The target is a CopC domain-containing protein: MKIKTILLGGLTVLFSTFASLAHSPMKSTSPENEAMLDAEPEMLHLNFAKPARVLKVVMTHSTADASHETRVEIPTKDAVEEMHLTPEFMGEGTYKVEWRALGEDGHVIKGDFTFDVAG

The starting binder is an antibody Fv: VH: EVQLVQSGAEVKKPGESLKISCKGSGYIFTDFLIGWVRQMPGKGLEWMGIIYPRTLFARYSPSFQGQVTISADKSITTAYLQWSSLKASDTAMYYCARVRSTDDELVYDLWGQGTLVTVSS VL: DIVMTQTPLSSPVTLGQPASISCRSSQSLTEPGFAPQLSWLQQRPGQPPRLLIYEATNRASGVPDRFSGSGAGTDFTLKISRVEAEDVGVYYCMQTDEPPHTFGGGTKVEIK

In silico complex, binder last:
């Protein structure tokens, strides 16, 4: 079965890539980074690789002529694997969400993601 | 009163073990971290590591990894710094400090009085 | 590791005159929407360190207004507008942006 040998080689490459990503503190976000949306999302969703205590989230809304920062309210002081945030979105434009959290080892972990909302 | 009270000065010989303590009072111990800082005689400050009492996880400076153990007992609001085998070069003042983590930052806002450790033959 | 470089090493000052201490980090401590993770500590002779300034510019509780912090990016400054006898000691900058947390080498302020 010589065709199946090719598939095993592909799996090996994927495992090597995923092993590199296994050290990332953030598994995923919603919206995904660089997402292009037709309408405002209902919420922000942060998915951590391990429980983390979210310390601060800043959302910046930008248009061609203005920029506004919002400190997003954090609903719990507890360490969580996922967090849902419901900031007031400000319509069309580019959003950048920057976050900080306290990991289990006392390290402050940091990240950001962006998304666009079209009119 | 919010304070950190460290255990008293120690005079030890090389090869002996030692565990010094840092007791926090007047605040919620598990809402803050505790850092340990060394100051060798006549020298500046050196970060040794930090512990998060809520999880009991500790992080060390590469210079001190494997040289000391940082621990805590949250039931008595106390953090510890421990050597299994002291060296003469461990002669120094050791400070603990409370680290605030409630606003996107780590700030060393309260310091213990220090514990002088002298290691000599 | 973030290297913190302080100047001057020693700052002899006439009583009542200003003092200025510089701290440079090997990488930026500034991010939009977040305060710089830079503190200034004072250590008087024979005493433990004491927090003076956090977030580069904010005075800690009980710190006199003659102490001020400024700066962003990699360059930060602590100023004492009028040095008093009680200000004698060693001043350290400290970054807490990423571990290992690191200190500057210290600046000794003394009355000449």
């Amino acid at each position: 079965m010589k065709i199946k040998t090719i598939l095993l080689g592909g799996l090996t490459v994927l495992f090597s890539t995923f092993a590199s990503l296994a050290h990332s503190p953030m598994k995923s976000t919603s919206p995904e980074n660089e997402a292009m949306l037709d309408a405002e999302p209902e919420m922000l969703h942060l998915n951590f690789a391990k429980p983390a205590r979210v310390l601060k989230v800043v959302m910046t809304h930008s248009t061609a002529d203005a920029s506004h920062e919002t400190r997003v309210e954090i609903p719990t002081k507890d360490a969580v694997e996922e967090m849902h945030l419901t900031p007031e979105f400000m319509g069309e434009g580019t959003y950048k969400v920057e976050w900080r959290a306290l990991g289990e080892d006392g390290h402050v972990i940091k990240g950001d993601f962006t998304f666009d909302v079209a009119g | 009163e919010v304070q950190l009270v460290q255990s008293g000065a120690e005079v030890k010989k090389p090869g002996e073990s030692l565990k010094i303590s840092c007791k926090g009072s007047g605040y919620i111990f598990t809402d803050f971290l505790i850092g340990w800082v060394r100051q060798m005689p006549g020298k500046g400050l050196e970060w040794m590591g930090i512990i998060y009492p809520r999880t009991l996880f500790a992080r060390y400076s590469p210079s001190f990894q494997g040289q000391v153990t940082i621990s805590a007992d949250k039931s008595i609001t106390t953090a510890y710094l421990q050597w299994s085998s002291l060296k003469a070069s461990d002669t120094a003042m050791y400070y603990c400090a409370r680290v605030r983590s409630t606003d996107d930052e780590l700030v060393y806002d309260l310091w213990g009085q220090g514990t002088l450790v002298t290691v000599s033959s | 590791d973030i290297v913190m470089t302080q100047t001057p090493l020693s700052s002899p000052v006439t009583l009542g005159q200003p003092a200025s201490i510089s701290c440079r980090s090997s990488q930026s401590l500034t991010e939009p929407g977040f305060a710089p993770q830079l503190s200034w500590l004072q250590q008087r002779p024979g005493q433990p360190p004491r927090l003076l300034i956090y977030e580069a510019t904010n005075r800690a509780s009980g710190v006199p207004d003659r102490f001020s912090g400024s700066g962003a990016g990699t360059d930060f400054t602590l100023k004492i507008s009028r040095v008093e006898a009680e200000d004698v000691g060693v001043y350290y900058c400290m970054q807490t942006d990423e571990p290992p947390h690191t200190f500057g080498g210290g600046t000794k302020v003394e009355i000449k």

The site spans strands bearing basic residues (Arg53, Lys56, Arg71, Arg100, Lys110) and nonpolar ones (Leu55, Val58, Leu102, Val108), together with an acidic loop at Glu104 and Asp105. Binder residues are marked VH or VL, unmarked residues belong to the target, and numbering is sequential along each chain. Every structure and change in binding here is computed rather than measured. Each mutant is made from the incumbent, the best design so far.

Problem 1. VH Ser101 only grazes Arg53, Leu55 and Leu102. With VH Ser101→Gly, does the binder hold the target any differently?

Solution. Not really; the predicted hold is about the same, and the start remains the incumbent. Glycine grazes the same residues. Nearby, salt bridges to Arg71 and Lys56 disappear while VH Glu105 gains one with Arg100, perhaps in compensation.

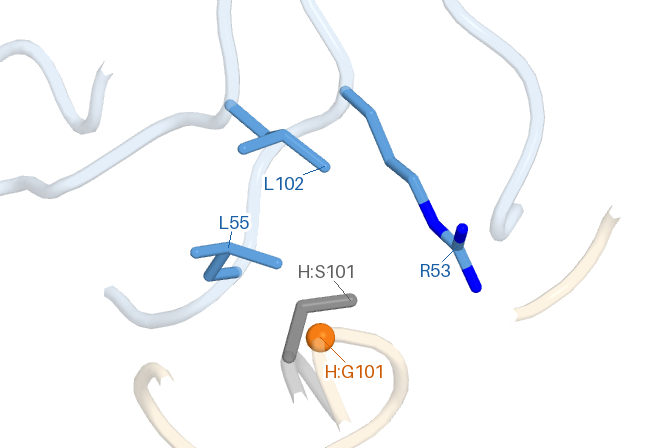
VH Ser101→Gly beside Arg53, Leu55 and Leu102, with the old residue gray, the new one orange and the target's residues blue. Each close-up shows one of several predicted models, with close polar atoms joined by dashes; a bond that most other predictions lack is treated as absent in the text.

Problem 2. At that same lightly engaged serine, describe the change in predicted affinity resulting from VH Ser101→Ile.

Solution. Predicted affinity rises sharply, and this mutant becomes the incumbent. Isoleucine rests against Leu102, and VH Asp103 gains packing with Arg71. The branched hydrocarbon probably covers a nonpolar patch that serine and glycine are too small to bury.

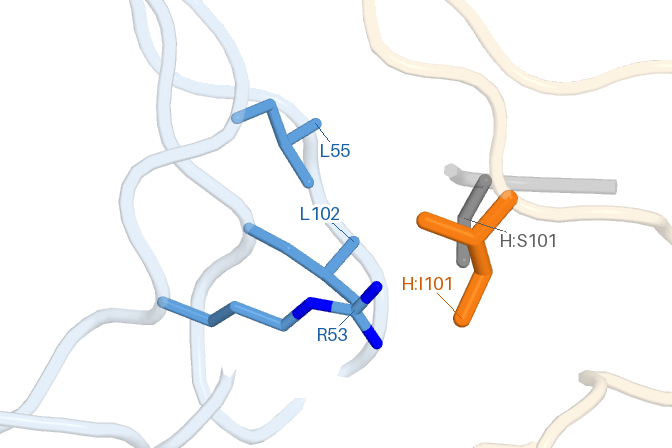
VH Ser101→Ile beside Arg53, Leu55 and Leu102.

Problem 3. VH Asp104 forms a salt bridge with Lys56, while VL Phe34 lies against Lys56, Val58, Glu98 and Arg100. Does combining VH Asp104→Ser with VL Phe34→His favour or disfavour binding?

Solution. It disfavours predicted binding, so the incumbent stays. Serine keeps a backbone hydrogen bond to Arg100 but loses the salt bridge. Histidine hydrogen-bonds to Arg100 but no longer reaches Val58 or Glu98. Either loss could be responsible.

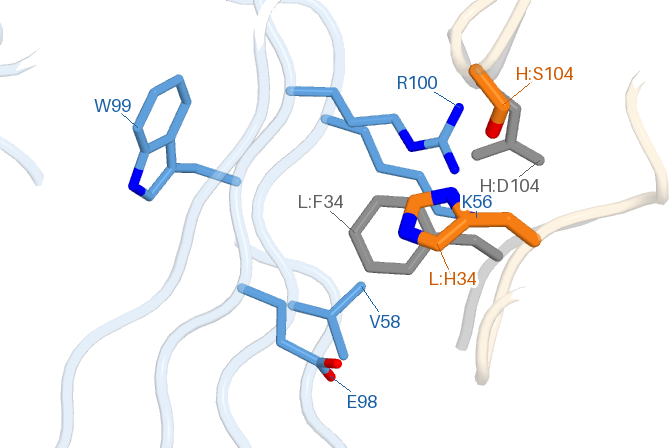
VH Asp104→Ser and VL Phe34→His with Lys56, Val58, Glu98, Trp99 and Arg100.

Problem 4. VH Phe57 sits against Glu104 and Asp105, and VL Pro99 against His107. Would a mutant with VH Phe57→Leu and VL Pro99→Asp bind more weakly than the incumbent, or more strongly?

Solution. More strongly, by prediction, and both replacements are kept. Leucine retains the loop contacts, while aspartate only brushes His107. VH Tyr52 now meets Asp105, and VH Arg59 trades its Asp105 salt bridge for hydrogen bonds to the backbone of Asp105 and Gly106. The loop may fit more snugly, though neither replacement can be credited alone.

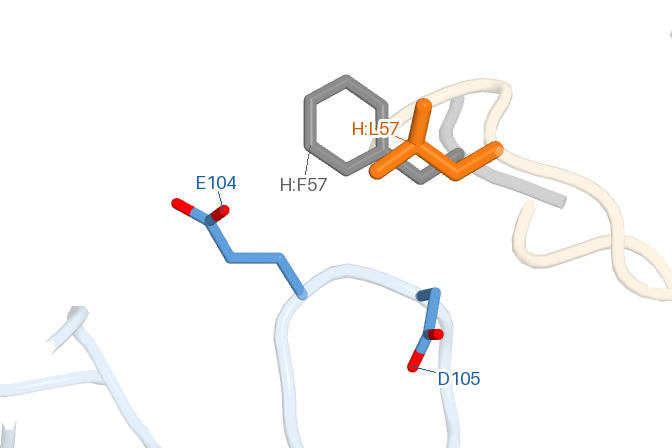
VH Phe57→Leu beside Glu104 and Asp105.

Problem 5. VH Tyr52 contacts Leu102, Asp105 and Gly106, and VH Leu57 contacts Glu104 and Asp105. If we introduce VH Tyr52→Leu and VH Leu57→Arg, does the binder's hold change?

Solution. Yes, its predicted hold loosens, and the pair is dropped. Arginine gains a salt bridge with Glu104, but the new leucine falls short of Leu102. Losing the ring's cover of that nonpolar residue is a plausible cause, although the arginine may also contribute.

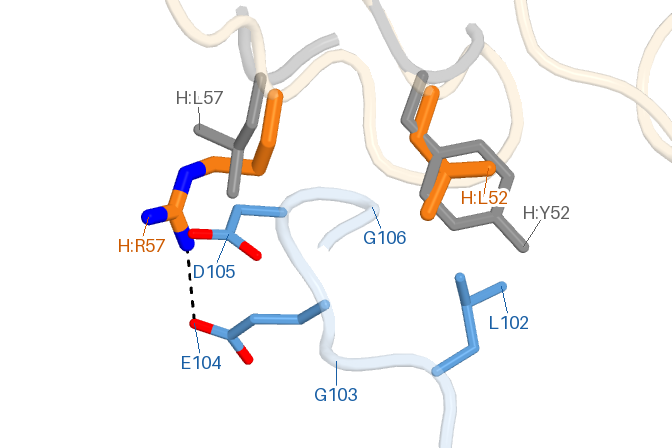
VH Tyr52→Leu and VH Leu57→Arg with the target stretch from Leu102 to Gly106.

Problem 6. VH Glu105 has no lasting contact with the target. What happens to predicted affinity with VH Glu105→Gly?

Solution. Predicted affinity rises, and glycine joins the incumbent. It merely skims Val108, while VH Arg59 loses a hydrogen bond to His107 and VH Asp104 loses packing with Arg100. These contacts do not explain the gain. Glycine's backbone freedom might ease strain in CDR-H3.

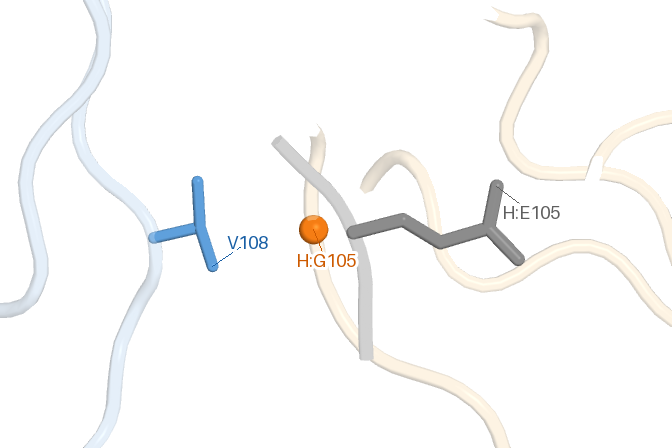
VH Glu105→Gly near Val108.

Problem 7. The ring of VL Phe34 spreads across Lys56, Val58, Glu98, Trp99 and Arg100. Comment on whether VL Phe34→Asp favours or disfavours binding.

Solution. It disfavours binding in the model, so phenylalanine stays. Aspartate makes salt bridges with Lys56, Arg100 and Lys110, but retains packing only with Arg100. Charged groups must shed water to pair, and these pairs probably cannot repay the loss of broad aromatic contact. The earlier histidine mutant, which also covered less surface, fits that reading.

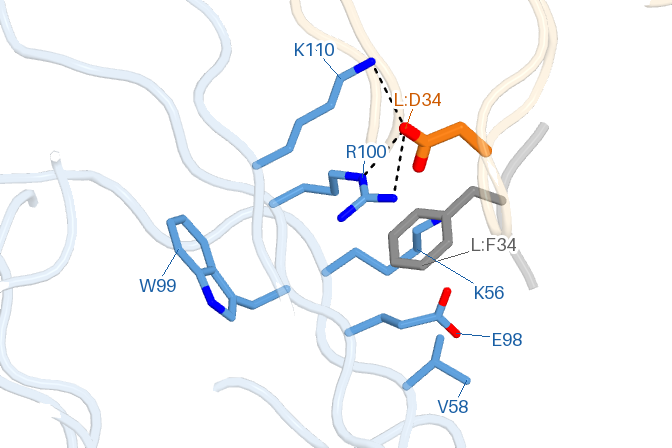
VL Phe34→Asp among Lys56, Val58, Glu98, Trp99, Arg100 and Lys110.

Problem 8. VH Val107 makes no persistent target contact. Would the VH Val107→Ile mutant bind more weakly or more strongly?

Solution. Probably neither; the predictions are roughly equal, and valine is retained. Isoleucine also stays clear of the target, so its extra carbon presumably has nothing there to bury.

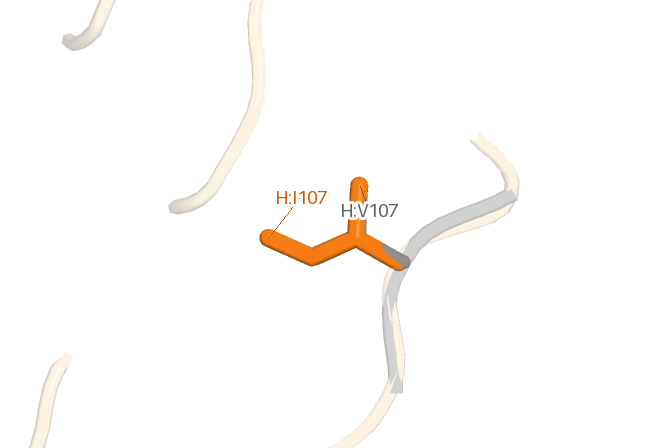
VH Val107→Ile, with no target residue close enough to draw.

Problem 9. VH Leu106 leans on Val108. With VH Leu106→Glu swapped in, does the binder hold on any differently?

Solution. Yes, it is predicted to hold less well, and leucine stays. Glutamate still meets Val108, while VH Asp103 loses its packing with Arg71. A carboxylate is costly to remove from water, and a valine offers it nothing in return, which likely accounts for the decline.

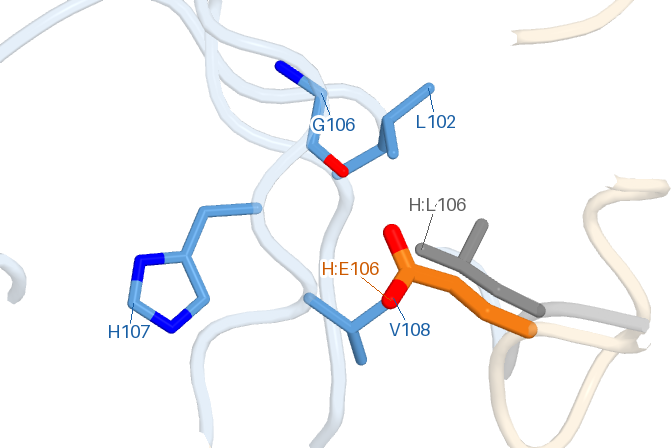
VH Leu106→Glu with Leu102, Gly106, His107 and Val108.

Problem 10. VH Leu57 lies along Glu104 and Asp105. Describe the effect of VH Leu57→Glu on predicted affinity.

Solution. Predicted affinity holds steady, and the incumbent stands. Glutamate touches Asp105 and brings its negative charge near both acidic loop residues. Surrounding water may soften the expected repulsion.

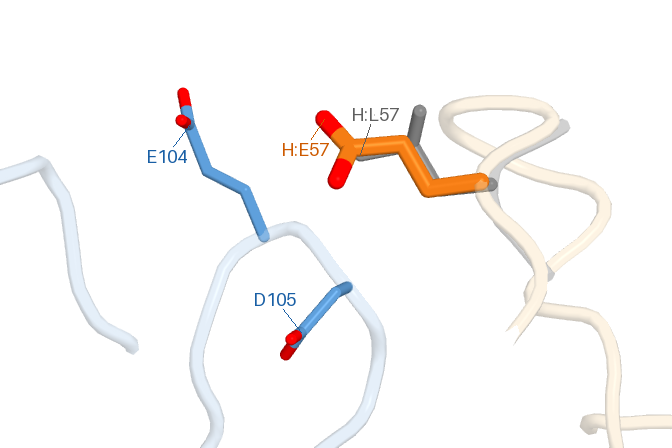
VH Leu57→Glu beside Glu104 and Asp105.

Problem 11. VH Leu33 rests against Gly106. Does VH Leu33→Ser favour or disfavour binding?

Solution. It does neither in the prediction, and is not carried forward. Serine makes no consistent target contact, and VH Thr55 loses packing with Glu104. Both lost contacts apparently contribute little.

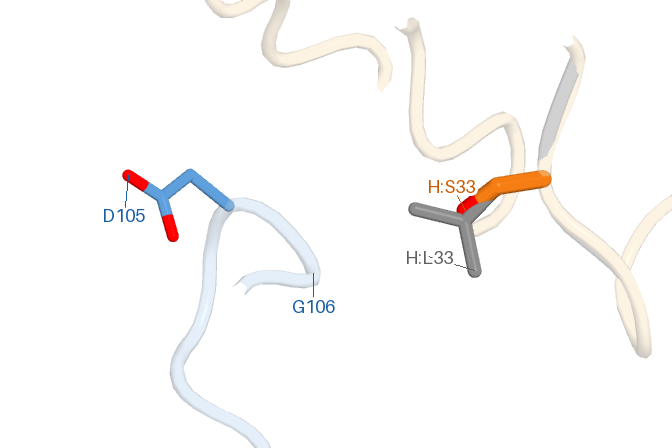
VH Leu33→Ser near Asp105 and Gly106.

Problem 12. VH Asp104 pairs its charge with Lys56 and makes a backbone hydrogen bond to Arg100. Would VH Asp104→Tyr make binding weaker or stronger?

Solution. Weaker, according to the model, so aspartate remains. Tyrosine keeps the backbone bond and both lies against and hydrogen-bonds to Lys56, but cannot form a salt bridge. Contacts with Arg71 and Lys110 also shift. Since the earlier serine mutant lost the same bridge and also fared worse, negative charge probably matters here.

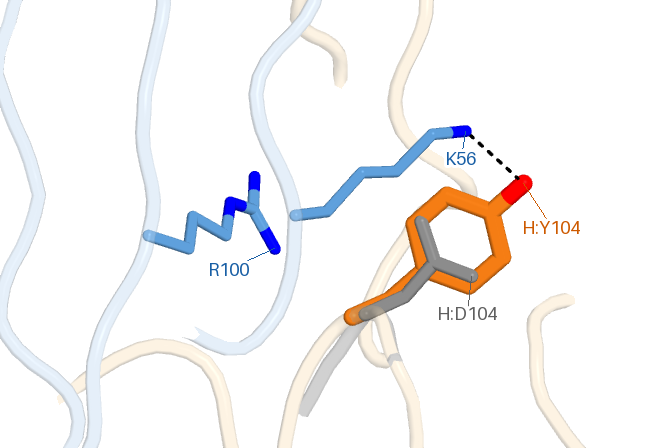
VH Asp104→Tyr beside Lys56 and Arg100.

Problem 13. VH Arg59 hydrogen-bonds to the backbone of Asp105 and Gly106 and touches His107, while the backbone of VL Gly33 bonds to Lys56. Do VH Arg59→Ser and VL Gly33→Glu together alter the binder's hold?

Solution. Not really; the computed hold is much as before, and neither is adopted. Serine keeps only the Asp105 contacts. Glutamate preserves the Lys56 bond and reaches Val58 and the like-charged Glu69. VH Tyr52 shifts toward Glu104, and VH Ile101 loses contact with Leu55. Gains and losses may cancel, or each may be small.

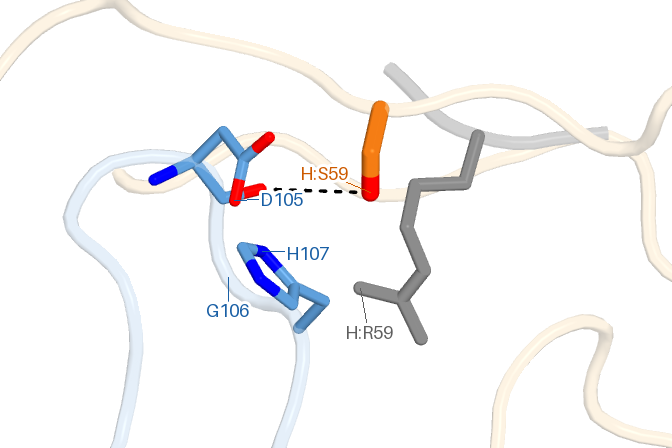
VH Arg59→Ser with Asp105, Gly106 and His107.

Problem 14. VH Leu56 has no regular partner on the target, whereas VH Leu57 touches Glu104 and Asp105. How does predicted affinity respond to VH Leu56→Ser with VH Leu57→Ile?

Solution. Predicted affinity stays level, leaving the incumbent in place. Serine is likewise unengaged, and isoleucine meets the same loop residues as its isomer, so the target probably sees a very similar surface.

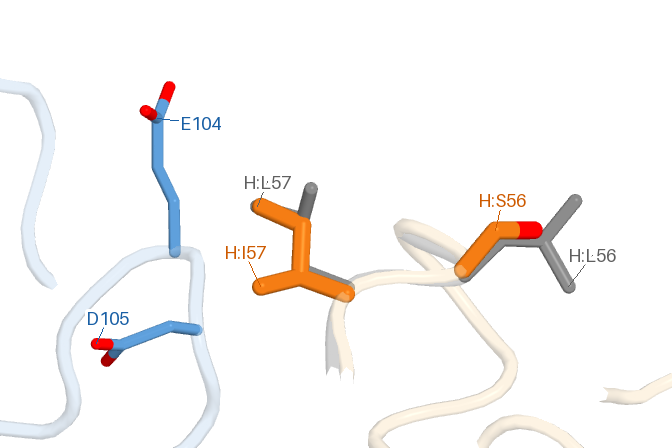
VH Leu56→Ser and VH Leu57→Ile with Glu104 and Asp105.

Problem 15. VL Ala35 makes only glancing contact with Arg100. Comment on whether VL Ala35→Asp favours or disfavours binding.

Solution. It is predicted to do neither, and alanine stays. Aspartate remains at the fringe of Arg100 without forming a salt bridge, which suggests that merely placing an opposite charge nearby is insufficient.

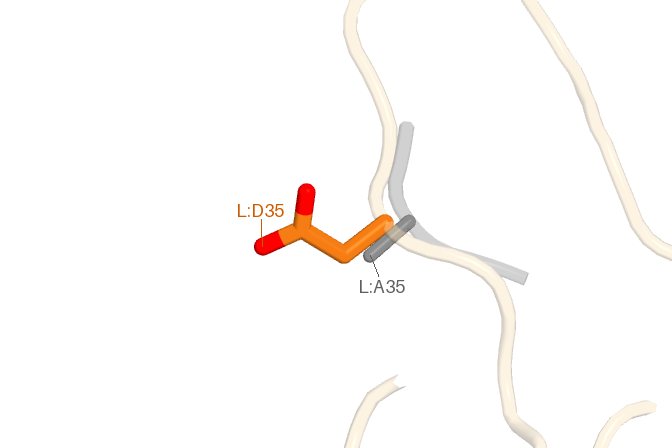
VL Ala35→Asp, with no target residue near enough to be shown.

The best design overall is the mutant from Problem 6, carrying VH Phe57→Leu, VH Ser101→Ile, VH Glu105→Gly and VL Pro99→Asp. It is predicted to bind far better than the start, and its interface is modelled with confidence.

Its sequence is: VH: EVQLVQSGAEVKKPGESLKISCKGSGYIFTDFLIGWVRQMPGKGLEWMGIIYPRTLLARYSPSFQGQVTISADKSITTAYLQWSSLKASDTAMYYCARVRITDDGLVYDLWGQGTLVTVSS VL: DIVMTQTPLSSPVTLGQPASISCRSSQSLTEPGFAPQLSWLQQRPGQPPRLLIYEATNRASGVPDRFSGSGAGTDFTLKISRVEAEDVGVYYCMQTDEDPHTFGGGTKVEIK

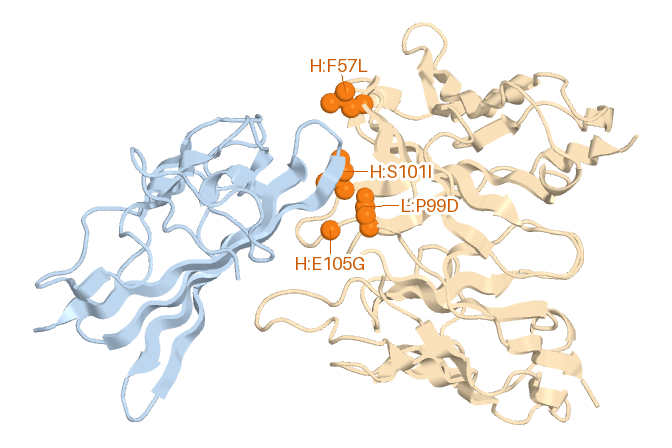
The final complex, with the target pale blue, the binder pale orange and the side chains that differ from the start as orange spheres.

Against this target, the predictions favour nonpolar cover for the strands. That means a substantial aliphatic side chain at VH 101 against Leu55 and Leu102, leucine at VH 106 against Val108, and a broad aromatic ring at VL 34 across Val58 and its neighbours. They also favour aspartate at VH 104 opposite Lys56, and glycine over glutamate at VH 105. Further salt bridges join VH Asp103 to Arg71, VL Glu31 to Arg100 and VL Asp97 to Lys110, though no mutant replaces those residues.

Around the acidic loop, tyrosine at VH 52 seems worth keeping, as does VH Leu57 together with VL Asp99, but that evidence comes from paired replacements. VH 57 otherwise tolerates some variety, and the changes tried at VH 33, VH 107 and VL 35 make little predicted difference. The predictions disfavour trading the nonpolar contacts of VL 34 or VH 106 for charge, even where new salt bridges appear, and giving up the charge at VH 104.